Q: Which surface of the target does the binder cover?

A: The target is the CSON002121 protein of Culicoides sonorensis. The binder, a nanobody, covers a loop and neighbouring helices, where hydrophobic side chains lie among charged and polar ones. All structures and binding effects here are computed, not measured.

Q: The target sequence is: MFTSHLFTPEINDVRFNIRVLGMTDSYFIYIGQSECEIFDSLALAMKVPSNNEVVKTTIIESGDSTAEDIAFKLTKKLGKPVYLSCSGIEDRLVIQPGVINYIFNEVVPKLT

The starting nanobody is: EVQLVESGGGLVQAGGSLRLSCVASGISSFTYQNAWYRQPPGNERDWVATIDDDEAALADSVKGRFTVSRDNAKNTLYLQMNSLEPEDTATYYCWDWDEVIWGQGTLVTVSS

This is the structural model for those sequences.
Amino acid sequence: MFTSHLFTPEINDVRFNIRVLGMTDSYFIYIGQSECEIFDSLALAMKVPSNNEVVKTTIIESGDSTAEDIAFKLTKKLGKPVYLSCSGIEDRLVIQPGVINYIFNEVVPKLT
Amino acid sequence: EVQLVESGGGLVQAGGSLRLSCVASGISSFTYQNAWYRQPPGNERDWVATIDDDEAALADSVKGRFTVSRDNAKNTLYLQMNSLEPEDTATYYCWDWDEVIWGQGTLVTVSS
């Protein structure tokens, strides 16, 4: 069974699309600016079956660890593997905090 | 269990100053990104400031009046608010990136 969600928040005067595909045992999440969606990063986070620790890995490199770090925290919260792609949130001080806050306070509750 | 506790709010006259504190308890520490948000009465939560290592950013509406800092030895985040205006009246919340949690807030009321 597949579920699909689209969220379109405006954060610090920038509009984002957050696209969530819920799959049987995993999530795919895309985060990008509404006017210029770019798919140039991809990370996976998942729990190790033997000890429940979360590990993260890079599938498509983007030059920083933003996608990996977000996927890691989402897998810890959701308990399922998360594939995550993001673009347009490189500003760690002004943009990222608002986007991450929105995801955990508005998106995650809709998935659980 | 990790908790964030804000303090230092209160009633102050326009032009005055307040220093807000946010103390982390439990096993968490302020090692990555922290932020201050505020929620004016009847409005949405607005970003105020972010601090990451030795970099900081502030919302345009508070630049030159507010300063964000933290003391990692005390696990404490600070917001120094000077030249307060009635528009600064809000409940102020601190936020922690690692635990993705909010404090319960401290009310600041600025009277004219």

With residues numbered sequentially along each chain, how does the binder's isoleucine 51 to tyrosine look for binding?

A: Unremarkable, with predicted binding about unchanged. Ile51, in CDR2, only grazes the target's Leu93, and tyrosine makes no lasting contact, although the binder's Glu55 now rests against Leu93. The starting design remains the reference, the best so far and the basis for each mutant.

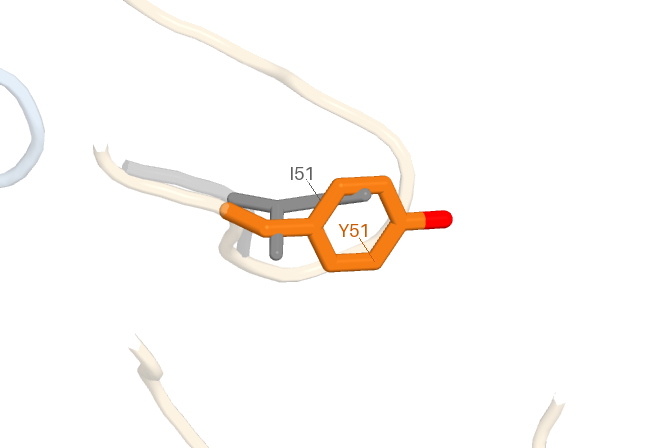
Isoleucine 51 to tyrosine, with old side chains gray, new ones orange and target residues blue, though none is near enough to draw here. The close-ups each come from a single predicted structure, whose polar contacts are dashed; the text goes by what most predictions agree on, which may be fewer bonds.

Q: Do glutamine 33 to methionine, threonine 50 to tryptophan, isoleucine 51 to methionine and alanine 57 to valine together improve binding?

A: No, predicted binding is worse, with no reliable placement on the target. In the reference, Gln33 in CDR1 and Thr50 in CDR2 hydrogen-bond to the target's backbone at Arg92 and Leu93 respectively, while Ala57 leans on Leu93. Losing those polar groups and adding bulk may spoil the fit.

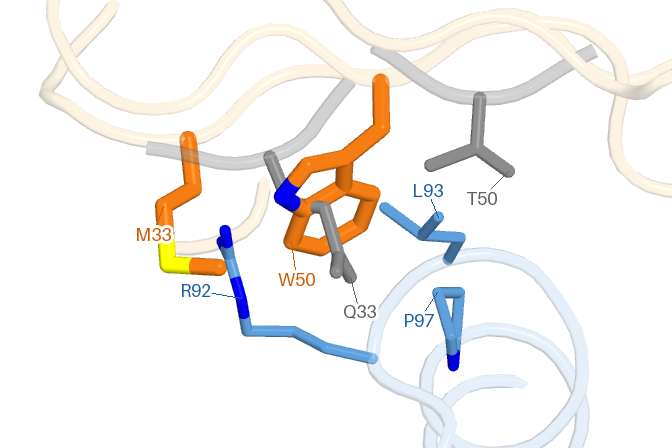
Threonine 50 to tryptophan and glutamine 33 to methionine, with target Arg92, Leu93 and Pro97.

Q: Consider threonine 50 to asparagine, alanine 57 to leucine, aspartate 98 to proline and valine 100 to lysine. Worth it?

A: Probably not; binding is predicted to fall, and the docking is uncertain. The mutations disturb both the CDR2 contacts with target Leu93 and CDR3, where Asp98 forms a salt bridge with target Lys73 and Val100 lies against target Phe104. No single cause can be picked out.

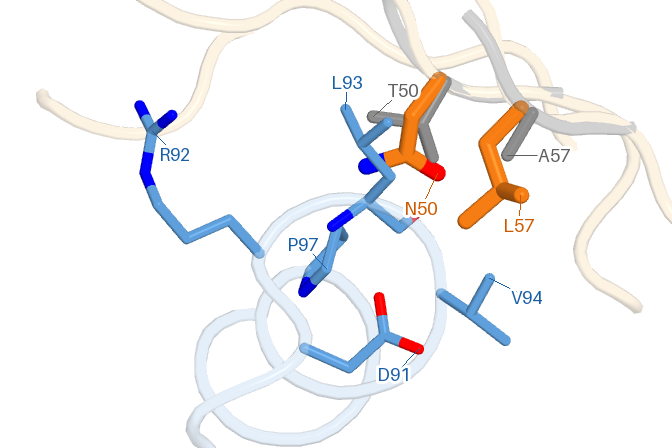
Threonine 50 to asparagine and alanine 57 to leucine, overlaid on the reference pose near target Arg92, Leu93 and Val94.

Q: Categorise tryptophan 95 to leucine: affinity-enhancing, affinity-reducing or affinity-neutral.

A: Affinity-reducing, by prediction. Trp95 in CDR3 covers the target's Pro97 and Ile100, and the mutant has no dependable bound arrangement. Leucine is hydrophobic too, but probably too small to replace the broad ring.

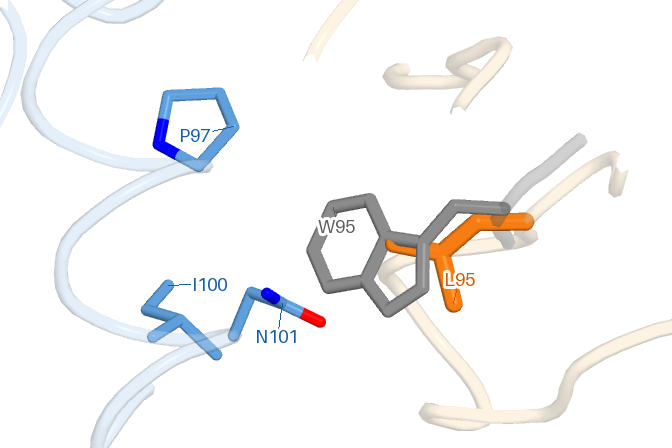
Tryptophan 95 to leucine, with target Pro97, Ile100 and Asn101.

Q: Is aspartate 98 to asparagine bad news for binding?

A: No, predicted binding improves greatly, and this becomes the reference. Asn98 gives up the salt bridge to target Lys73 but keeps its backbone hydrogen bond there. The binder's Gln33 leaves target Pro97 to lie against Arg92 and hydrogen-bond to Gln96, while Trp95 gains a hydrogen bond to target Asn101. These shifts may outweigh the lost charge pair.

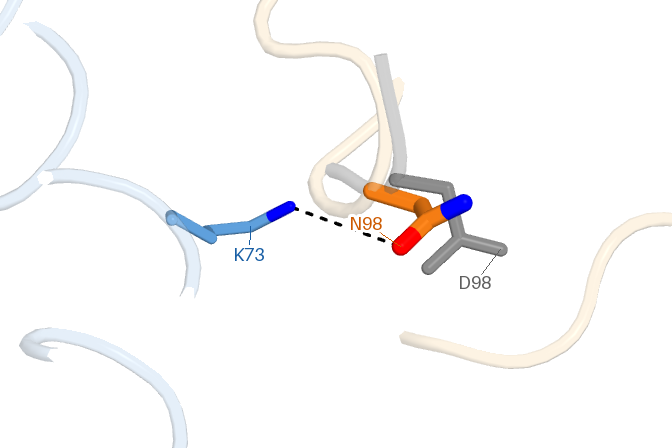
Aspartate 98 to asparagine, with target Lys73.

Q: How does a mutant with aspartate 52 to leucine, glutamate 55 to aspartate, alanine 57 to aspartate and tryptophan 95 to tyrosine look?

A: Very poor; predicted binding deteriorates sharply, and no clear pose emerges. Leucine cannot reproduce Asp52's salt bridge to target Arg92, Asp57 would bring charge against the hydrophobic target Leu93, and Trp95's ring is replaced by a smaller one. Any of these could contribute.

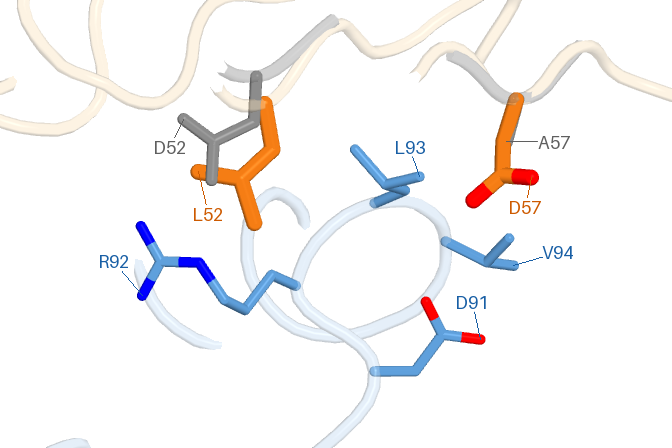
Aspartate 52 to leucine and alanine 57 to aspartate, overlaid on the reference pose near target Arg92 and Leu93.

Q: Do glutamine 33 to glutamate, threonine 50 to isoleucine, aspartate 52 to histidine and glutamate 55 to phenylalanine improve binding?

A: No, they make predicted binding much worse, leaving the placement unresolved. Gln33, Thr50 and Asp52 all make polar contacts with the target loop. The mutant removes a hydrogen-bond donor at each of the first two and the negative charge at the third, plausibly weakening that hold.

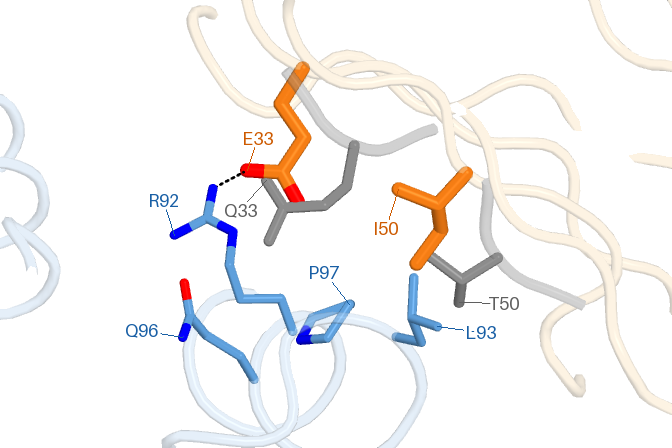
Threonine 50 to isoleucine and glutamine 33 to glutamate, with target Arg92, Leu93 and Gln96.

Q: What about aspartate 52 to glutamate alone? Worth it?

A: Probably not; a large fall in binding is predicted, with no trustworthy pose. Glutamate keeps the charge that pairs with target Arg92 but is one carbon longer. That extra reach may fit badly among this reference's surrounding side chains.

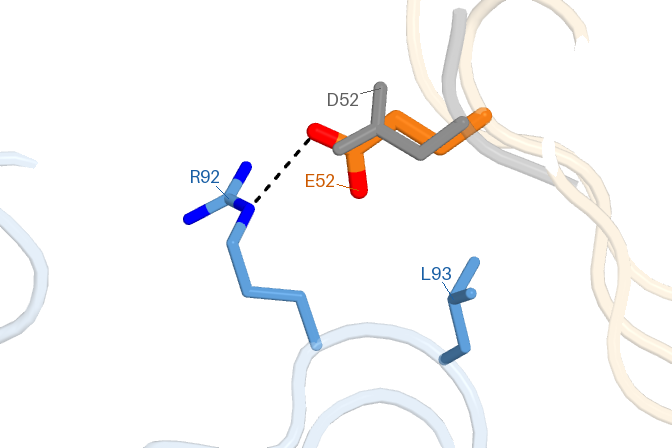
Aspartate 52 to glutamate, with target Arg92 and Leu93.

Q: How would you categorise threonine 50 to asparagine by itself?

A: Strongly affinity-reducing in the prediction, which finds no convincing complex. Thr50 hydrogen-bonds to the backbone of target Leu93 while nestling against Leu93 and Pro97. Asparagine can also hydrogen-bond, so threonine's compact, branched shape probably matters as well.

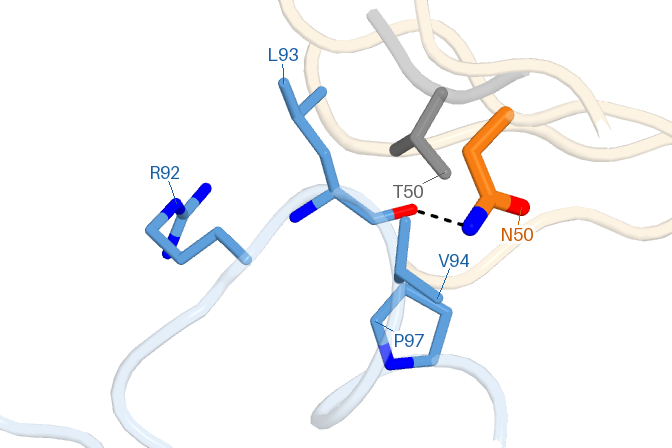
Threonine 50 to asparagine, with target Leu93, Val94 and Pro97.

Q: Is valine 100 to threonine bad news?

A: Yes, predicted binding drops. The binder's Val100 touches the target's Lys73, Ile100 and Phe104. Threonine loses the Ile100 contact, and a new hydrogen bond from binder Trp102 to target Asn101 does not compensate. Trading a methyl for a hydroxyl seems ill suited to this hydrophobic patch.

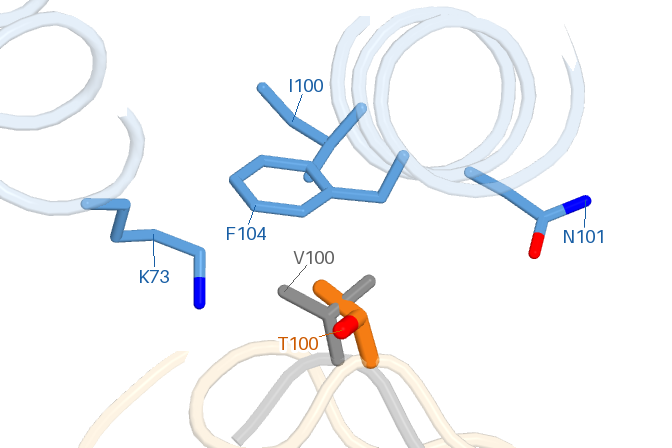
Valine 100 to threonine, with target Lys73, Ile100 and Phe104.

Q: How do aspartate 52 to serine, alanine 56 to isoleucine, tryptophan 95 to tyrosine and valine 100 to proline look?

A: Very poor; predicted binding falls steeply, and the binder's position is uncertain. Ala56 is peripheral, but the other mutations remove the charge facing target Arg92 and reshape both side chains covering target Ile100 from positions 95 and 100. Their effects cannot be separated.

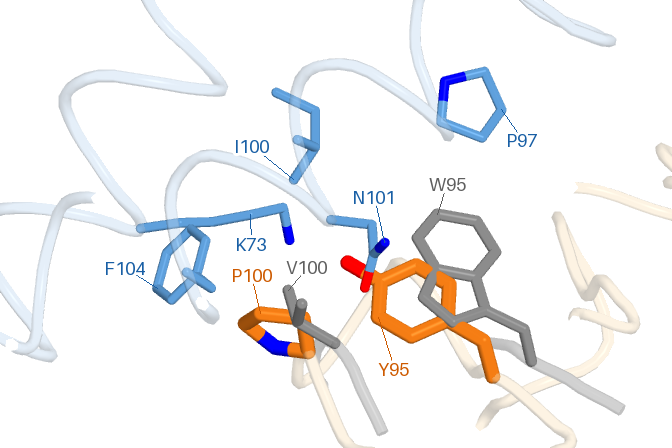
Valine 100 to proline and tryptophan 95 to tyrosine, with target Pro97, Ile100, Asn101 and Phe104.

Q: Do tyrosine 32 to glycine, glutamine 33 to leucine, aspartate 52 to glutamate and tryptophan 97 to tyrosine improve binding?

A: Yes, predicted binding improves, and this is the new reference. Tyr97 in CDR3 hydrogen-bonds to target Asp69, which tryptophan only rested against, and keeps the contacts with target Lys73 and Ile100. Leu33 lies along target Arg92 without glutamine's hydrogen bonds, and Gly32 drops marginal contacts. The binder's Tyr37 and Asn98 lose hydrogen bonds to target Gly98 and Lys73 respectively.

Glu52, unfavorable alone, now bridges to target Arg92. The changes at 32 and 33 may accommodate its length, but no mutation can take individual credit.

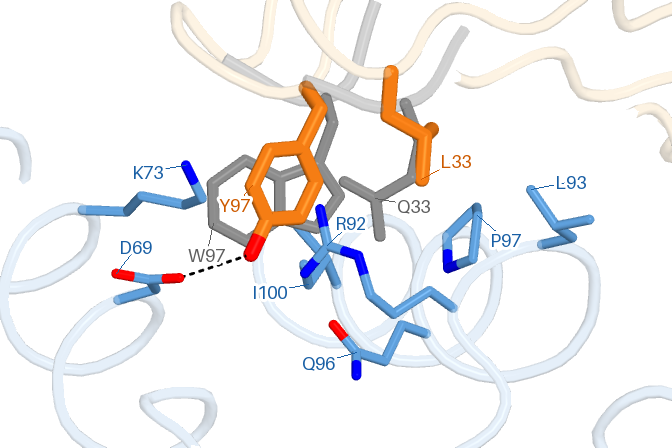
Tryptophan 97 to tyrosine and glutamine 33 to leucine, with target Asp69, Lys73, Arg92 and Ile100.

Q: Consider glutamate 55 to arginine, alanine 56 to isoleucine and asparagine 98 to aspartate. Worth it?

A: Probably, yes. A gain in binding is predicted, and the mutant becomes the reference. Asp98 restores the backbone hydrogen bond to target Lys73, though not the original salt bridge. Ile56, like alanine, only skims target Leu93, and Arg55 moves a positive charge near target Arg92, normally a drawback. The contacts explain the gain only partly, and the best residue at 98 may depend on its surroundings.

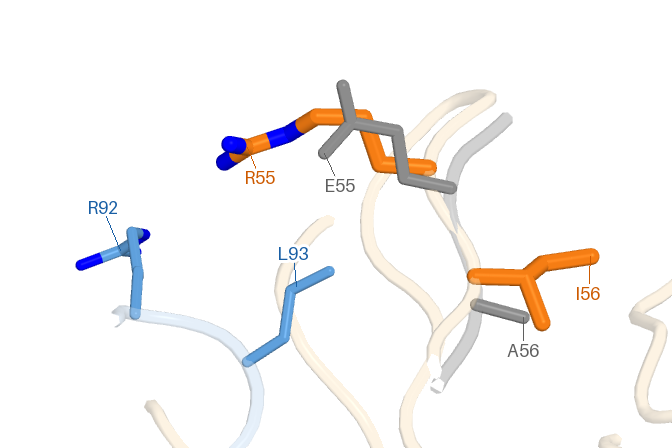
Glutamate 55 to arginine and alanine 56 to isoleucine, with target Arg92 and Leu93.

Q: Categorise phenylalanine 30 to aspartate, leucine 58 to tyrosine and glutamate 99 to tyrosine together.

A: Roughly affinity-neutral, by prediction, so the reference stays. Positions 30 and 58 make no stable target contact before or after, and Tyr99 loses only Glu99's faint contact with target Lys76.

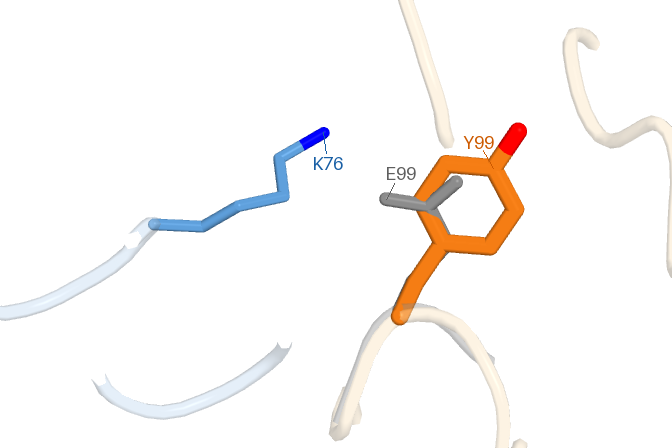
Glutamate 99 to tyrosine, with target Lys76.

Q: Are leucine 33 to valine, glutamate 52 to glutamine, tyrosine 97 to proline and aspartate 98 to glutamine bad news?

A: Yes, predicted binding is far worse. Val33 and Gln52 scarcely reach target Arg92, so the salt bridge goes. Pro97 and Gln98 in the binder merely brush target Lys73, and the hydrogen bond to target Asp69 disappears. The binder's Trp95 also leaves target Pro97. New contacts from binder Trp102 to target Asn105 apparently cannot offset these losses.

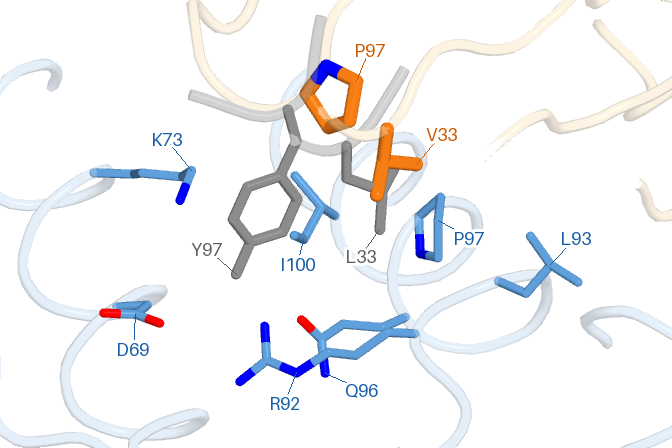
Tyrosine 97 to proline and leucine 33 to valine, with target Asp69, Lys73 and Arg92.

Q: How do threonine 50 to phenylalanine, glutamate 52 to phenylalanine and arginine 55 to glutamate look?

A: Very poor; predicted binding deteriorates sharply, with no credible pose. Glu55 would remove the like-charge pairing with target Arg92, but the two rings can replace neither Thr50's hydrogen bond to target Leu93 nor Glu52's salt bridge, and may crowd the loop.

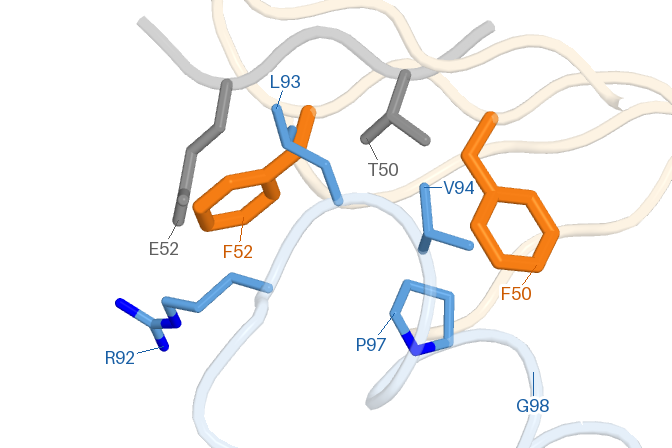
Threonine 50 to phenylalanine and glutamate 52 to phenylalanine, with target Arg92, Leu93 and Pro97.

Q: Which design is best overall?

A: The current reference, predicted to bind far better than the start, with a confidently modelled interface. It carries Gly32, Leu33, Glu52, Arg55, Ile56 and Tyr97, with position 98 back to aspartate.

Its sequence is: EVQLVESGGGLVQAGGSLRLSCVASGISSFTGLNAWYRQPPGNERDWVATIEDDRIALADSVKGRFTVSRDNAKNTLYLQMNSLEPEDTATYYCWDYDEVIWGQGTLVTVSS

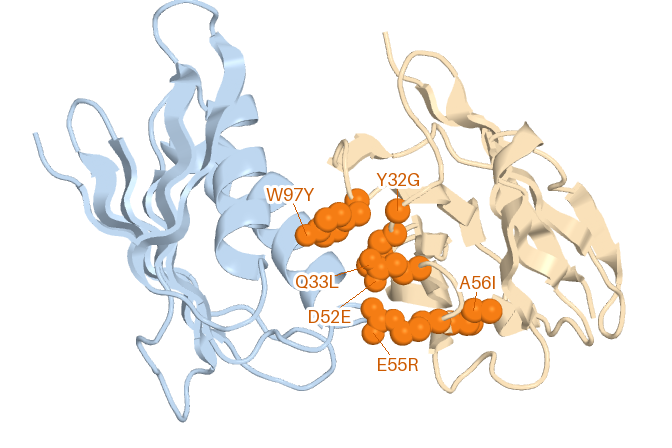
The final complex, with the target pale blue, the binder pale orange and side chains that differ from the start as orange spheres.

Q: What does this target want from a binder?

A: At the target loop, the predictions favor threonine at binder position 50, bonded to the backbone of Leu93, and an acid at 52 facing Arg92, its length matched to its neighbours. Leu33, Ala57 and framework Trp47 add nonpolar contacts with target Arg92, Leu93 and Val94 respectively.

On the helices, they favor Trp95 over target Pro97, Ile100 and Asn101, hydrophobic Val100 against target Phe104, and an aromatic at 97, where tyrosine also hydrogen-bonds to target Asp69. Aspartate or asparagine at 98 can make a backbone hydrogen bond to target Lys73, and no salt bridge seems necessary there.

They disfavor replacing Thr50, shrinking Trp95 or making position 100 polar, and every combination that removes the acid at 52 fares badly. Binder positions 30, 51, 58 and 99 appear tolerant but offer little.